Side chains at the interface of a minibinder and the protein A9BAB2

The target is the protein with UniProt accession A9BAB2, or one domain of it: MRQRLTVSESKAIFHKEFPFVVPAVYRRLVDELIVELNLLKNQERFVADGVFAIGLTSIFLDFTKGYKPENQKGILLEAICKCTGFSASNLEQIALEAKKLANGLNTNEIKSLITDNNRDEKESTYKLINKNNHYSRIIAIGIYKLVDMQSNGFNKEEATENSYLDLVNNFGYTKERVEKDVNLYKSSLDKIEKALELIEMNIKDEKRRNKERVSRTKPGQ

The starting design is a minibinder of 120 residues: SDEELRQRAESLKESGQFDQARDIFSRVVQRYPDHAKAWRELGRTLQEMGDYQRAVDSFRQAISMNPEDVDAYKRMAESLRRMGQYWEAIEMYWRALEINPDDEQIYRALEEAYRLYMEK

Backbone model:
């Protein structure tokens, strides 16, 4: 059965599943995830793995830290996933299991975990990487977050911001490509954080100005 | 008059005489460097000629003077894509969507640009 959706069809489903207003500062995040997930779902052999699940859930959490109201974040992620043919709860479970597998491991131990694609059938659903998946920016962020989340403990002095690049060849990708995509991610995250700070400052200034106007204006003057 | 000259360049462009249209539009933007529409038409002419880098430069000028010109963003993105600058094309398509948020044509172009970016 063919499940190829256009972006317009996915967005129609999204608005049905998320019947709230997406604030302008988050609109590109939502639309970009829909485009990228739709593209990945249309790949004939794509299978969500641990690195992809970590990447997607981390991207969403990092970019939506300031999202209001808080109770809509889960619904938002569910709508993004559902409209592109994914299950948010399934992806969150895959990410959790992948984090458990990598917990407390050093870079060499993670390399061994990544290259162990001969696990029994019991573990196939929760593979850290499916080598048949095409590269995507989401996978690049997954690689980055896998190492970043393991920053505690072993060899702290040797851990650097770029330690994730040591794993890249084990995934079959180039360091230059992954580094470019991680840097684009960091830049985008910095931009949204600055936009949120400006929005917060404007709200505080408007509240202060309103209090000053009300205190100066008296009935009957 | 510059309006008559610009109209002649449009007619030349539509008849496929791109070299002549380019020369006229180039003179218009040289004399009137703040003429947003003339920059956009120069960019479109250069794009038809396959001169994608100069097309991008012309569209950037048009955008600097009219940041709401959806066509200039879309065409700049197309030229960037033709040069293999896929991420830059993606950024211009997103700028066009900030202006026209539900343009299906732009989303189709975005999907193709992301596909090319992922493959390269």
């Amino acid at each position: 059965m063919r499940q190829r959706l256009t972006v317009s069809e996915s967005k129609a489903i999204f608005h049905k599943e998320f019947p709230f207003v997406v604030p302008a500062v988050y609109r590109r995040l939502v639309d970009e995830l829909i485009v990228e997930l739709n593209l990945l779902k249309n790949q004939e052999r794509f299978v969500a793995d641990g690195v992809f699940a970590i990447g997607l859930t981390s991207i969403f959490l990092d970019f939506t830290k300031g999202y209001k109201p808080e109770n809509q974040k889960g619904i938002l992620l569910e709508a993004i996933c559902k409209c592109t043919g994914f299950s948010a709860s399934n992806l969150e479970q895959i990410a959790l299991e992948a984090k458990k597998l990598a917990n407390g491991l050093n870079t060499n131990e993670i390399k061994s975990l990544i290259t162990d694609n001969n696990r029994d059938e019991k573990e196939s659903t929760y593979k850290l990487i499916n080598k048949n998946n095409h590269y995507s920016r989401i996978i690049a962020i997954g690689i980055y977050k896998l190492v970043d989340m393991q920053s505690n403990g072993f060899n702290k002095e040797e851990a650097t911001e770029n330690s994730y690049l040591d794993l890249v060849n084990n995934f079959g990708y180039t360091k230059e490509r992954v580094e470019k995509d991680v840097n684009l991610y960091k830049s985008s995250l910095d931009k949204i954080e600055k936009a949120l700070e400006l929005i917060e400052m404007n709200i505080k200034d408007e509240k202060r100005r309103n209090k000053e106007r009300v205190s100066r204006t008296k009935p009957g003057q | 008059s510059d309006e008559e000259l610009r109209q002649r360049a449009e007619s030349l462009k539509e008849s496929g005489q791109f070299d002549q249209a380019r020369d006229i539009f180039s003179r218009v933007v040289q004399r009137y460097p703040d003429h947003a529409k003339a920059w956009r038409e120069l960019g479109r002419t250069l794009q038809e000629m396959g001169d994608y880098q100069r097309a991008v430069d012309s569209f950037r000028q048009a955008i600097s003077m009219n940041p709401e010109d959806v066509d200039a963003y879309k065409r700049m993105a197309e030229s960037l894509r033709r040069m293999g600058q896929y991420w830059e094309a993606i950024e211009m398509y997103w700028r066009a969507l900030e202006i026209n948020p539900d343009d299906e044509q732009i989303y189709r172009a975005l999907e193709e640009a992301y596909r090319l970016y992922m493959e390269k």

The target's site is mostly helical. It mixes the hydrophobic Val7, Val35, Leu39 and Leu184 with the acidic Asp31, Glu32, Glu36 and Asp181 and the basic Lys11, Arg28, Arg137, Arg177 and Lys180. A loop adds His134, Tyr135 and Ser136. The binder meets this surface mainly through helix 6, carrying Trp87, Glu91 and Trp94, and helix 7, carrying Tyr107, Tyr114, Arg115, Tyr117 and Met118.

Each step mutates the incumbent, the best binder so far, and is judged against it. All structures and outcomes here are predictions, with no experimental measurements behind them.

Step 1 combines Trp94 to Tyr with Glu104 to Gln, and the predicted outcome is a large loss of binding. In the incumbent, Trp94 lies against target Arg28, Asp31 and Glu32, while Glu104 only grazes target Ser8. The mutant cannot be placed reliably. Shrinking the well-packed ring seems the likelier cause, but the mutations are not separated.

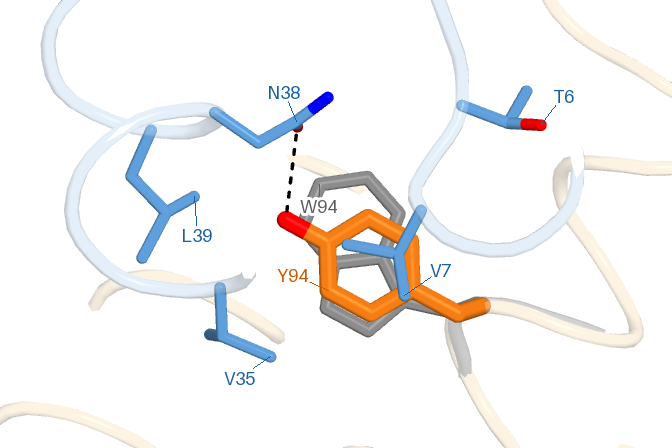
Trp94 to Tyr, with the old binder laid onto the new pose, the old side chain gray, the new one orange, and target Val7, Val35, Asn38 and Leu39 blue. Only one of the repeated predictions is pictured each time, with dashes for its possible hydrogen bonds; the text goes by what most predictions agree on, which may be fewer bonds.

Step 2 makes Arg115 to Leu and Met118 to Glu, and as I read the prediction, this is a gain for binding. Leu115 keeps arginine's contact with target Leu39, now pairing hydrocarbon with hydrocarbon. Met118 rests on target Glu36, Leu39 and Ser136, whereas Glu118 rests on target Tyr135 and Ser136, close to the like charge of target Glu36. The pair succeeds despite that possible repulsion, and both mutations are carried forward.

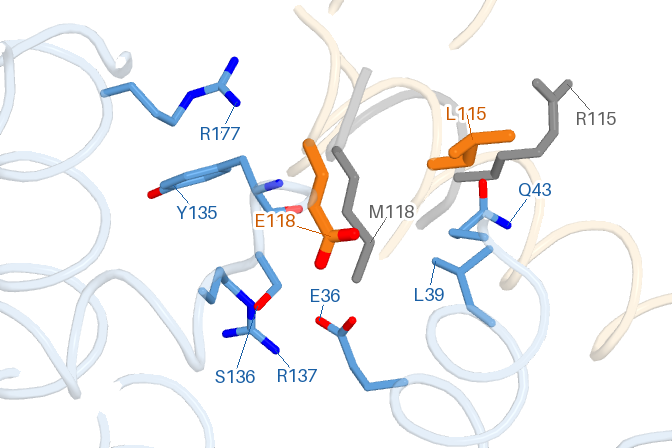
Arg115 to Leu and Met118 to Glu, with target Glu36, Leu39, Tyr135 and Ser136.

In step 3, Trp94 to Arg is predicted to be very harmful to binding. Arginine might seem a good partner for target Asp31 and Glu32, but no dependable binding arrangement emerges. Presumably a flexible, charged chain cannot replace tryptophan's broad, flat packing surface, and target Arg28 may repel it.

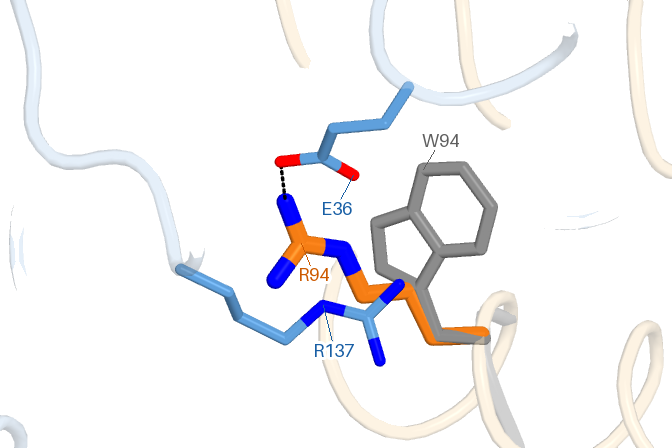
Trp94 to Arg, with the old binder laid onto the new pose, and target Glu36 and Arg137.

Let's talk about step 4, Glu111 to Asp in helix 7. It badly hurts predicted binding. Both acids form a salt bridge with target Arg4, but aspartate, one methylene shorter, no longer touches target Val7. Binder Tyr107 also loses its packing with target Lys11 and Val35, and binder Tyr114 with target Glu36. Holding the salt bridge on a shorter tether may pull the helix out of its fit.

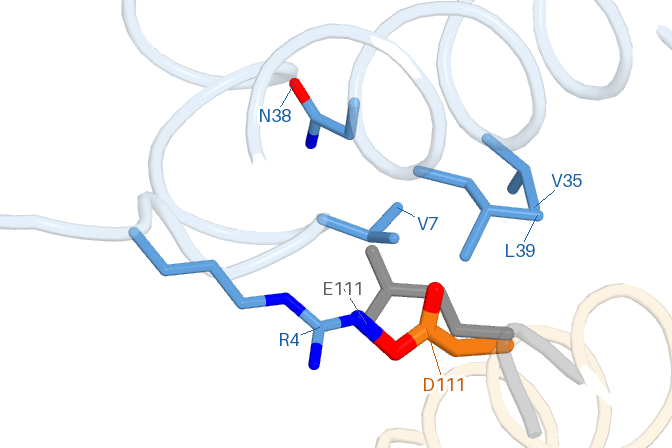
Glu111 to Asp, with target Arg4, Val7, Val35 and Leu39.

Step 5 pairs Leu115 to Trp with Glu118 to Tyr, and the computed outcome is a slight gain in binding. Position 115 still meets target Leu39. Tyr118 replaces the like-charge encounter with a hydrogen bond to target Glu36 and nestles against target Leu39, Tyr135, Ser136 and Arg137. It also forms hydrogen bonds involving backbone atoms with target Arg137 and Arg177. A neutral ring with a polar tip plausibly suits this mixed surface, although Trp115 may contribute too. Both enter the incumbent.

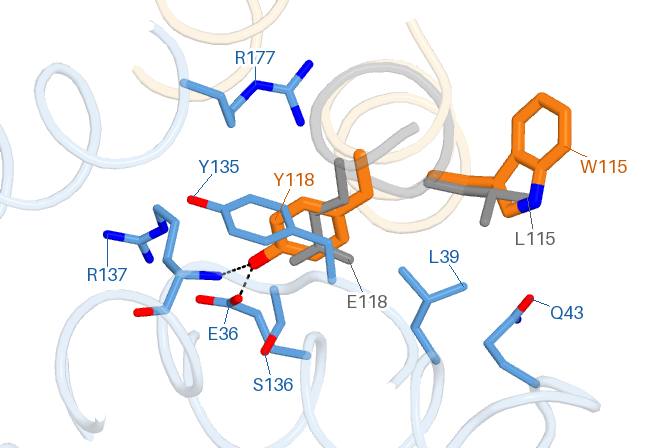
Leu115 to Trp and Glu118 to Tyr, with target Glu36, Leu39, Tyr135 and Arg137.

Step 6 makes Glu98 to Tyr and Trp115 to Arg, which I read as a loss for predicted binding. Tyr98 in helix 6 reaches target Arg28, where glutamate has no lasting contact, while Arg115 leaves target Leu39 and merely brushes target Gln43. The binder shifts: its Glu91 loses the salt bridge to target Arg28, its Trp94 stops packing there, and its Trp87 trades target Leu184 for Tyr135, Ser136 and Arg177. New contacts, it seems, can cost better ones.

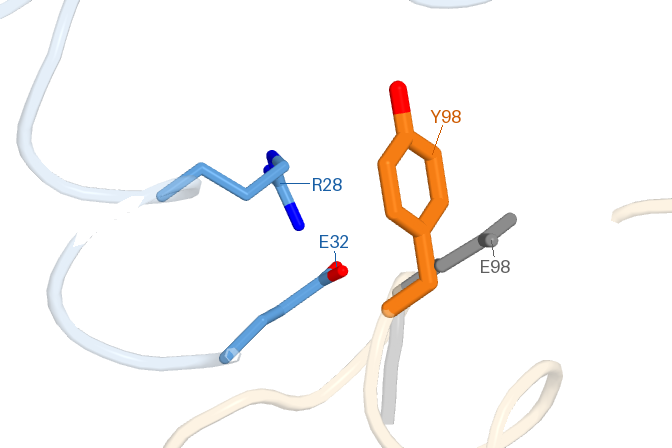
Glu98 to Tyr, with the old binder laid onto the new pose, and target Arg28 and Glu32.

In step 7, Arg6 to Tyr, Trp115 to Glu and Lys120 to Glu are together slightly harmful to modelled binding. Position 6, in helix 1, stays off the interface. The terminal Glu120 turns a glancing contact with target Arg177 into a salt bridge, while Glu115 takes tryptophan's place against target Leu39. An acid on that leucine may cost more than the salt bridge returns.

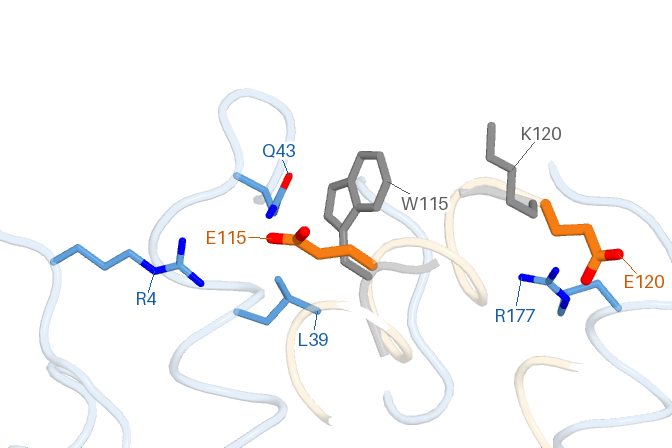
Trp115 to Glu and Lys120 to Glu, with target Leu39, Gln43 and Arg177.

Consider step 8, Glu91 to Trp with Trp94 to Tyr. It hurts predicted binding severely, leaving no trustworthy model of the complex. The mutations remove the acid that pairs with target Arg28 and shrink the ring lying against that same arginine. Either could be responsible, or both.

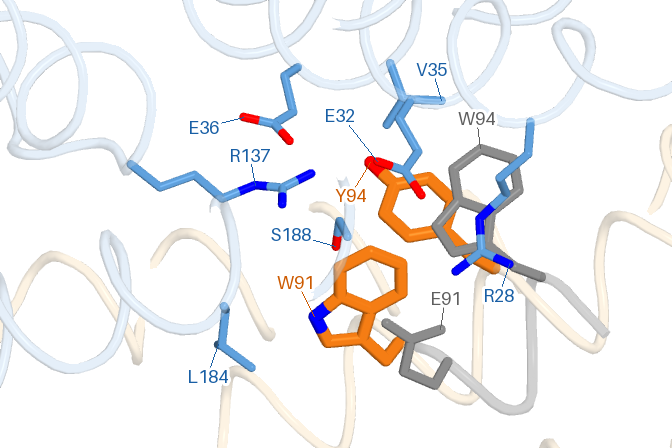
Glu91 to Trp and Trp94 to Tyr, with target Arg28, Glu32, Val35 and Leu184.

Step 9 makes Tyr107 to Gln, Tyr117 to Gln and Glu119 to Leu, and the expected outcome is a large loss of binding. In the incumbent, Tyr107 sits on target Val7, Lys11 and Val35 and hydrogen bonds to target Lys11 and Asp31. Tyr117 bonds to target Arg177 and Asp181, and Glu119 to target His134. The mutant's placement is uncertain. Glutamine can hydrogen bond but lacks an aromatic face, which may matter, though no single mutation can be blamed.

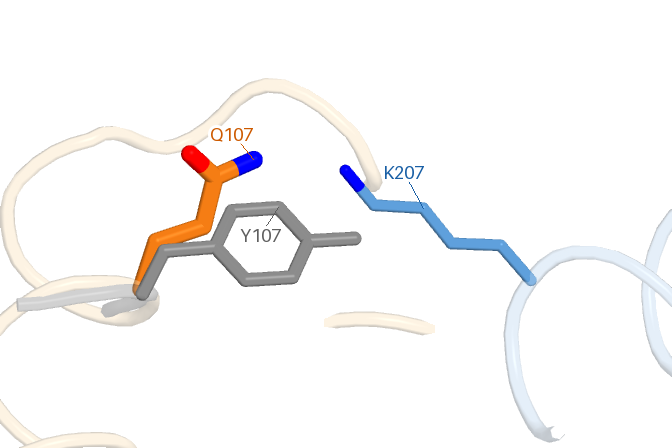
Tyr107 to Gln, with the old binder laid onto the new pose, and target Lys207.

Step 10 makes Arg6 to Tyr, Glu88 to Tyr, Trp115 to Arg and Lys120 to Glu. The way I see it, this is a slight gain for predicted binding. Neither new tyrosine engages the target, and this time Arg115 stays on target Leu39. Glu120 again pairs with target Arg177, a sensible match of charges that may offset hydrogen bonds lost between binder Glu104 and target Ser8, and binder Tyr118 and target Arg177. All four mutations are kept.

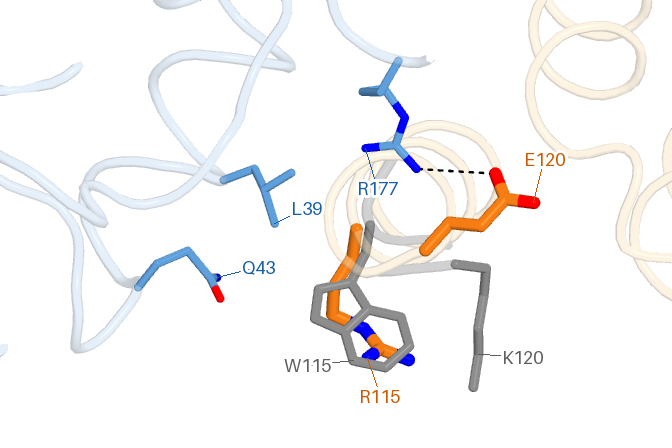
Trp115 to Arg and Lys120 to Glu, with target Leu39, Gln43 and Arg177.

In step 11, Trp87 to Tyr with Arg115 to Ala is essentially inconsequential for computed binding. The smaller side chains keep their respective partners, target Leu184 and Leu39, suggesting that these contacts need less bulk than they have. Binder Glu104 gains a hydrogen bond to target Ser8, while binder Tyr118 loses its bond to the backbone of target Arg137. The incumbent stays.

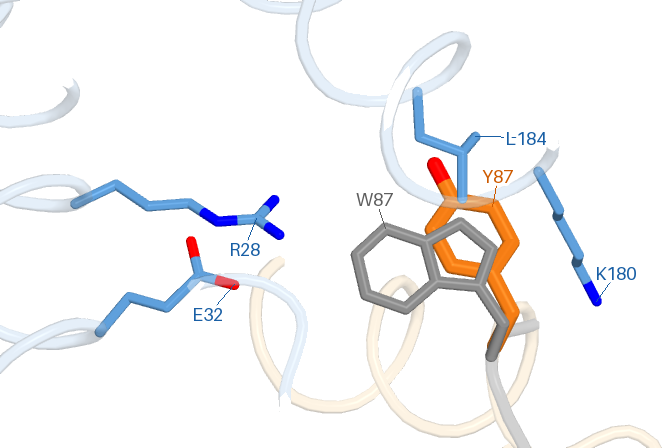
Trp87 to Tyr, with target Lys180 and Leu184.

Let's talk about step 12, Tyr117 to Trp. It greatly hurts predicted binding. Tryptophan keeps the backbone hydrogen bond with target Arg177 and leans on that residue, but the bond to target Asp181 disappears. Although some contacts form elsewhere, binder Tyr114, Arg115 and Tyr118 lose their packing with target Glu32, Leu39 and Arg137, respectively. The missing hydroxyl and larger ring probably unsettle this end of helix 7.

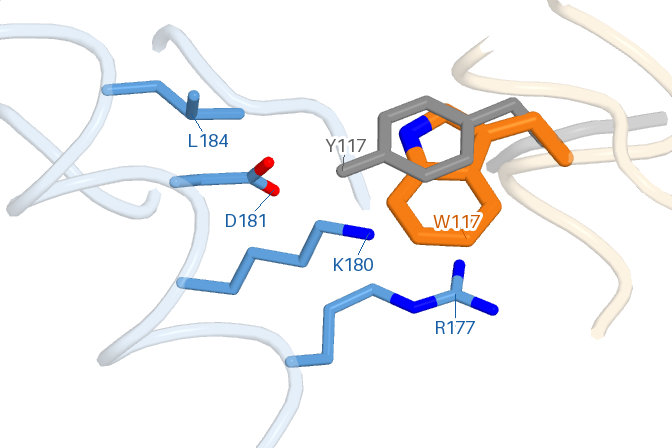
Tyr117 to Trp, with target Arg177, Lys180, Asp181 and Leu184.

Step 13 combines Arg95 to Ala with Glu104 to Asp, and the modelled outcome is a loss of binding. Position 95, in helix 6, has no persistent target partner before or after, and Asp104 turns a faint touch on target Ser8 into a hydrogen bond. These contacts do not explain the loss.

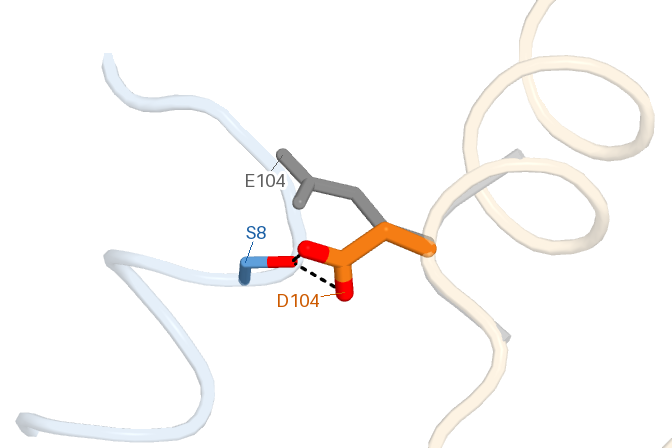
Glu104 to Asp, with target Ser8.

Step 14 is Arg115 to Gln alone, and as I read the prediction, it is a loss for binding. Glutamine still meets target Leu39. Binder Tyr118 loses its hydrogen bond to the backbone of target Arg137, but it does so without evident penalty in step 11, and new contacts appear nearby. The cause is unclear, so touching target Leu39 evidently does not settle a residue's worth.

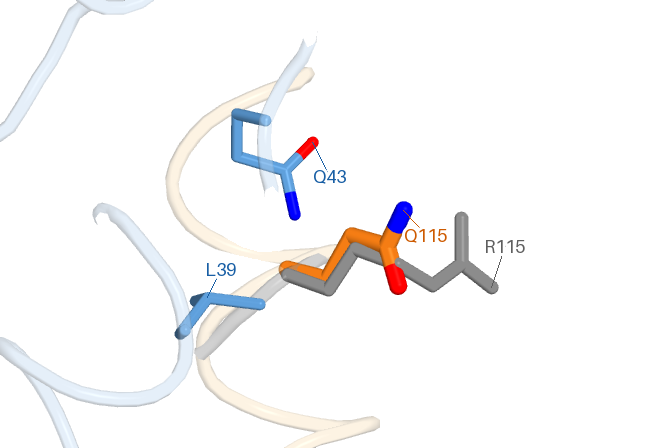
Arg115 to Gln, with target Leu39 and Gln43.

In step 15, Tyr88 to Glu, Arg108 to Ala and Arg115 to Ala are together slightly beneficial to predicted binding. Positions 88 and 108 hold no lasting target contact, and Ala115 preserves the contact with target Leu39. Binder Glu111 gains a hydrogen bond to that leucine's backbone. Removing the arginines a helical turn to either side may free Glu111 to reach it, though the credit cannot be divided. All three are carried forward.

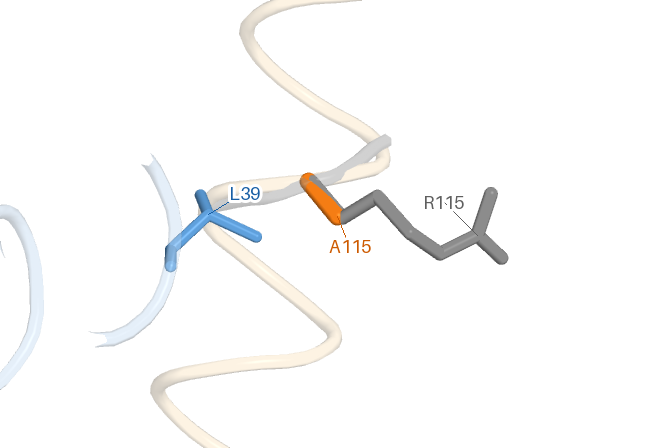
Arg115 to Ala, with target Leu39.

Consider step 16: Arg95 to Ala, Glu119 to Gln and Glu120 to Asp. The combination hurts computed binding. Positions 95 and 119 have no stable target partner here, and either acid at 120 only skims target Arg177. Binder Trp87 and Tyr117 gain packing with target Arg137, but binder Glu111 loses its contact with target Val7 and its bond to the backbone of target Leu39. Arg95 to Ala also appears in step 13, making it a suspect, though it is not isolated.

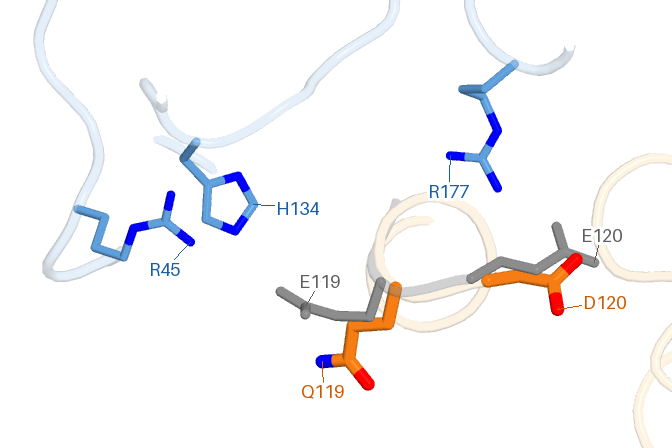
Glu119 to Gln and Glu120 to Asp, with target Arg45, His134 and Arg177.

Step 17 is Trp94 to Tyr by itself, and the predicted outcome is a loss of binding. Tyrosine lies against the same target Arg28, Asp31 and Glu32. Despite some new contacts elsewhere, binder Tyr107 loses its hydrogen bond to target Asp31 and its packing with target Val35. The larger tryptophan ring may help seat the neighbouring helix.

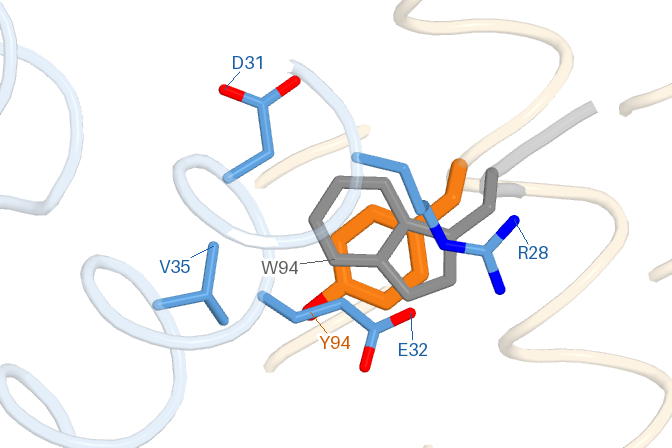
Trp94 to Tyr, with target Arg28, Asp31, Glu32 and Val35.

Step 18 makes Trp87 to Tyr, Ala108 to Gln and Ala115 to Gln, which I see as a slight loss for predicted binding. Tyr87 still meets target Leu184, Gln108 stays off the interface, and Gln115 meets target Leu39. Binder Glu111, however, loses both its packing and its hydrogen bond with target Leu39. Gln115 is a plausible cause, given step 14, and the incumbent stays.

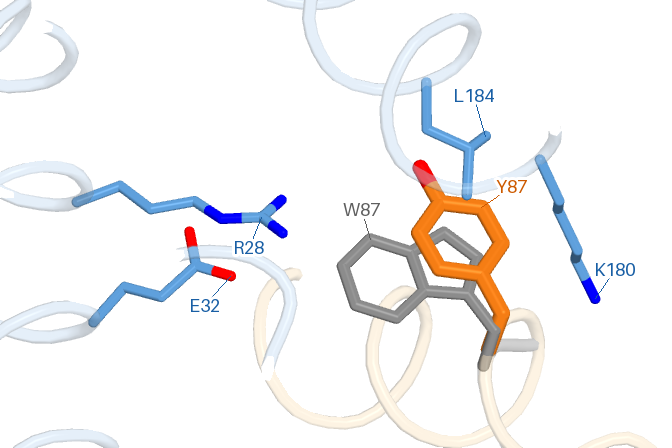
Trp87 to Tyr, with target Arg28, Glu32, Lys180 and Leu184.

The best design overall is the incumbent from step 15: SDEELYQRAESLKESGQFDQARDIFSRVVQRYPDHAKAWRELGRTLQEMGDYQRAVDSFRQAISMNPEDVDAYKRMAESLRRMGQYWEAIEMYWRALEINPDDEQIYAALEEAYALYYEE

It differs from the start by Arg6 to Tyr, Arg108 to Ala, Arg115 to Ala, Met118 to Tyr and Lys120 to Glu. It is predicted to bind far better than the start, and its interface is modelled with confidence.

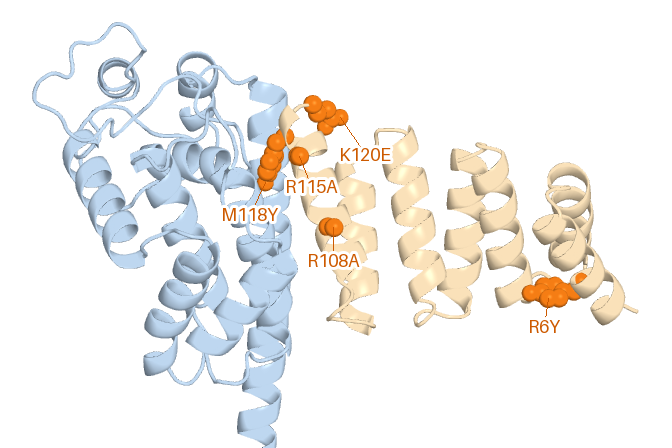
The whole final complex, with the target pale blue, the binder pale orange and the side chains that differ from the start as orange spheres.

For this target, the predictions favor aromatic side chains that combine packing with polar contacts. On binder helix 6, they favor tryptophan at 94, over target Arg28, Asp31 and Glu32, beside a glutamate at 91 that pairs with that arginine. Position 87 covers target Leu184 with either tryptophan or tyrosine.

On binder helix 7, the favored design has tyrosines at 107, 114, 117 and 118, bonding respectively to target Asp31, Glu32, Asp181 and Glu36. The evidence is most direct for 117, while 114 is never varied. Position 111 appears to need glutamate's full reach. Alanine suffices at 115 against target Leu39, and glutamate at 120 suits target Arg177, although that salt bridge does not persist in the best design.

The predictions argue against tyrosine or arginine at binder position 94, aspartate at 111, glutamine at 115 and tryptophan at 117. More tentatively, they discourage removing binder Arg95, or adding a bulky residue at 98 that competes with the existing contacts around target Arg28.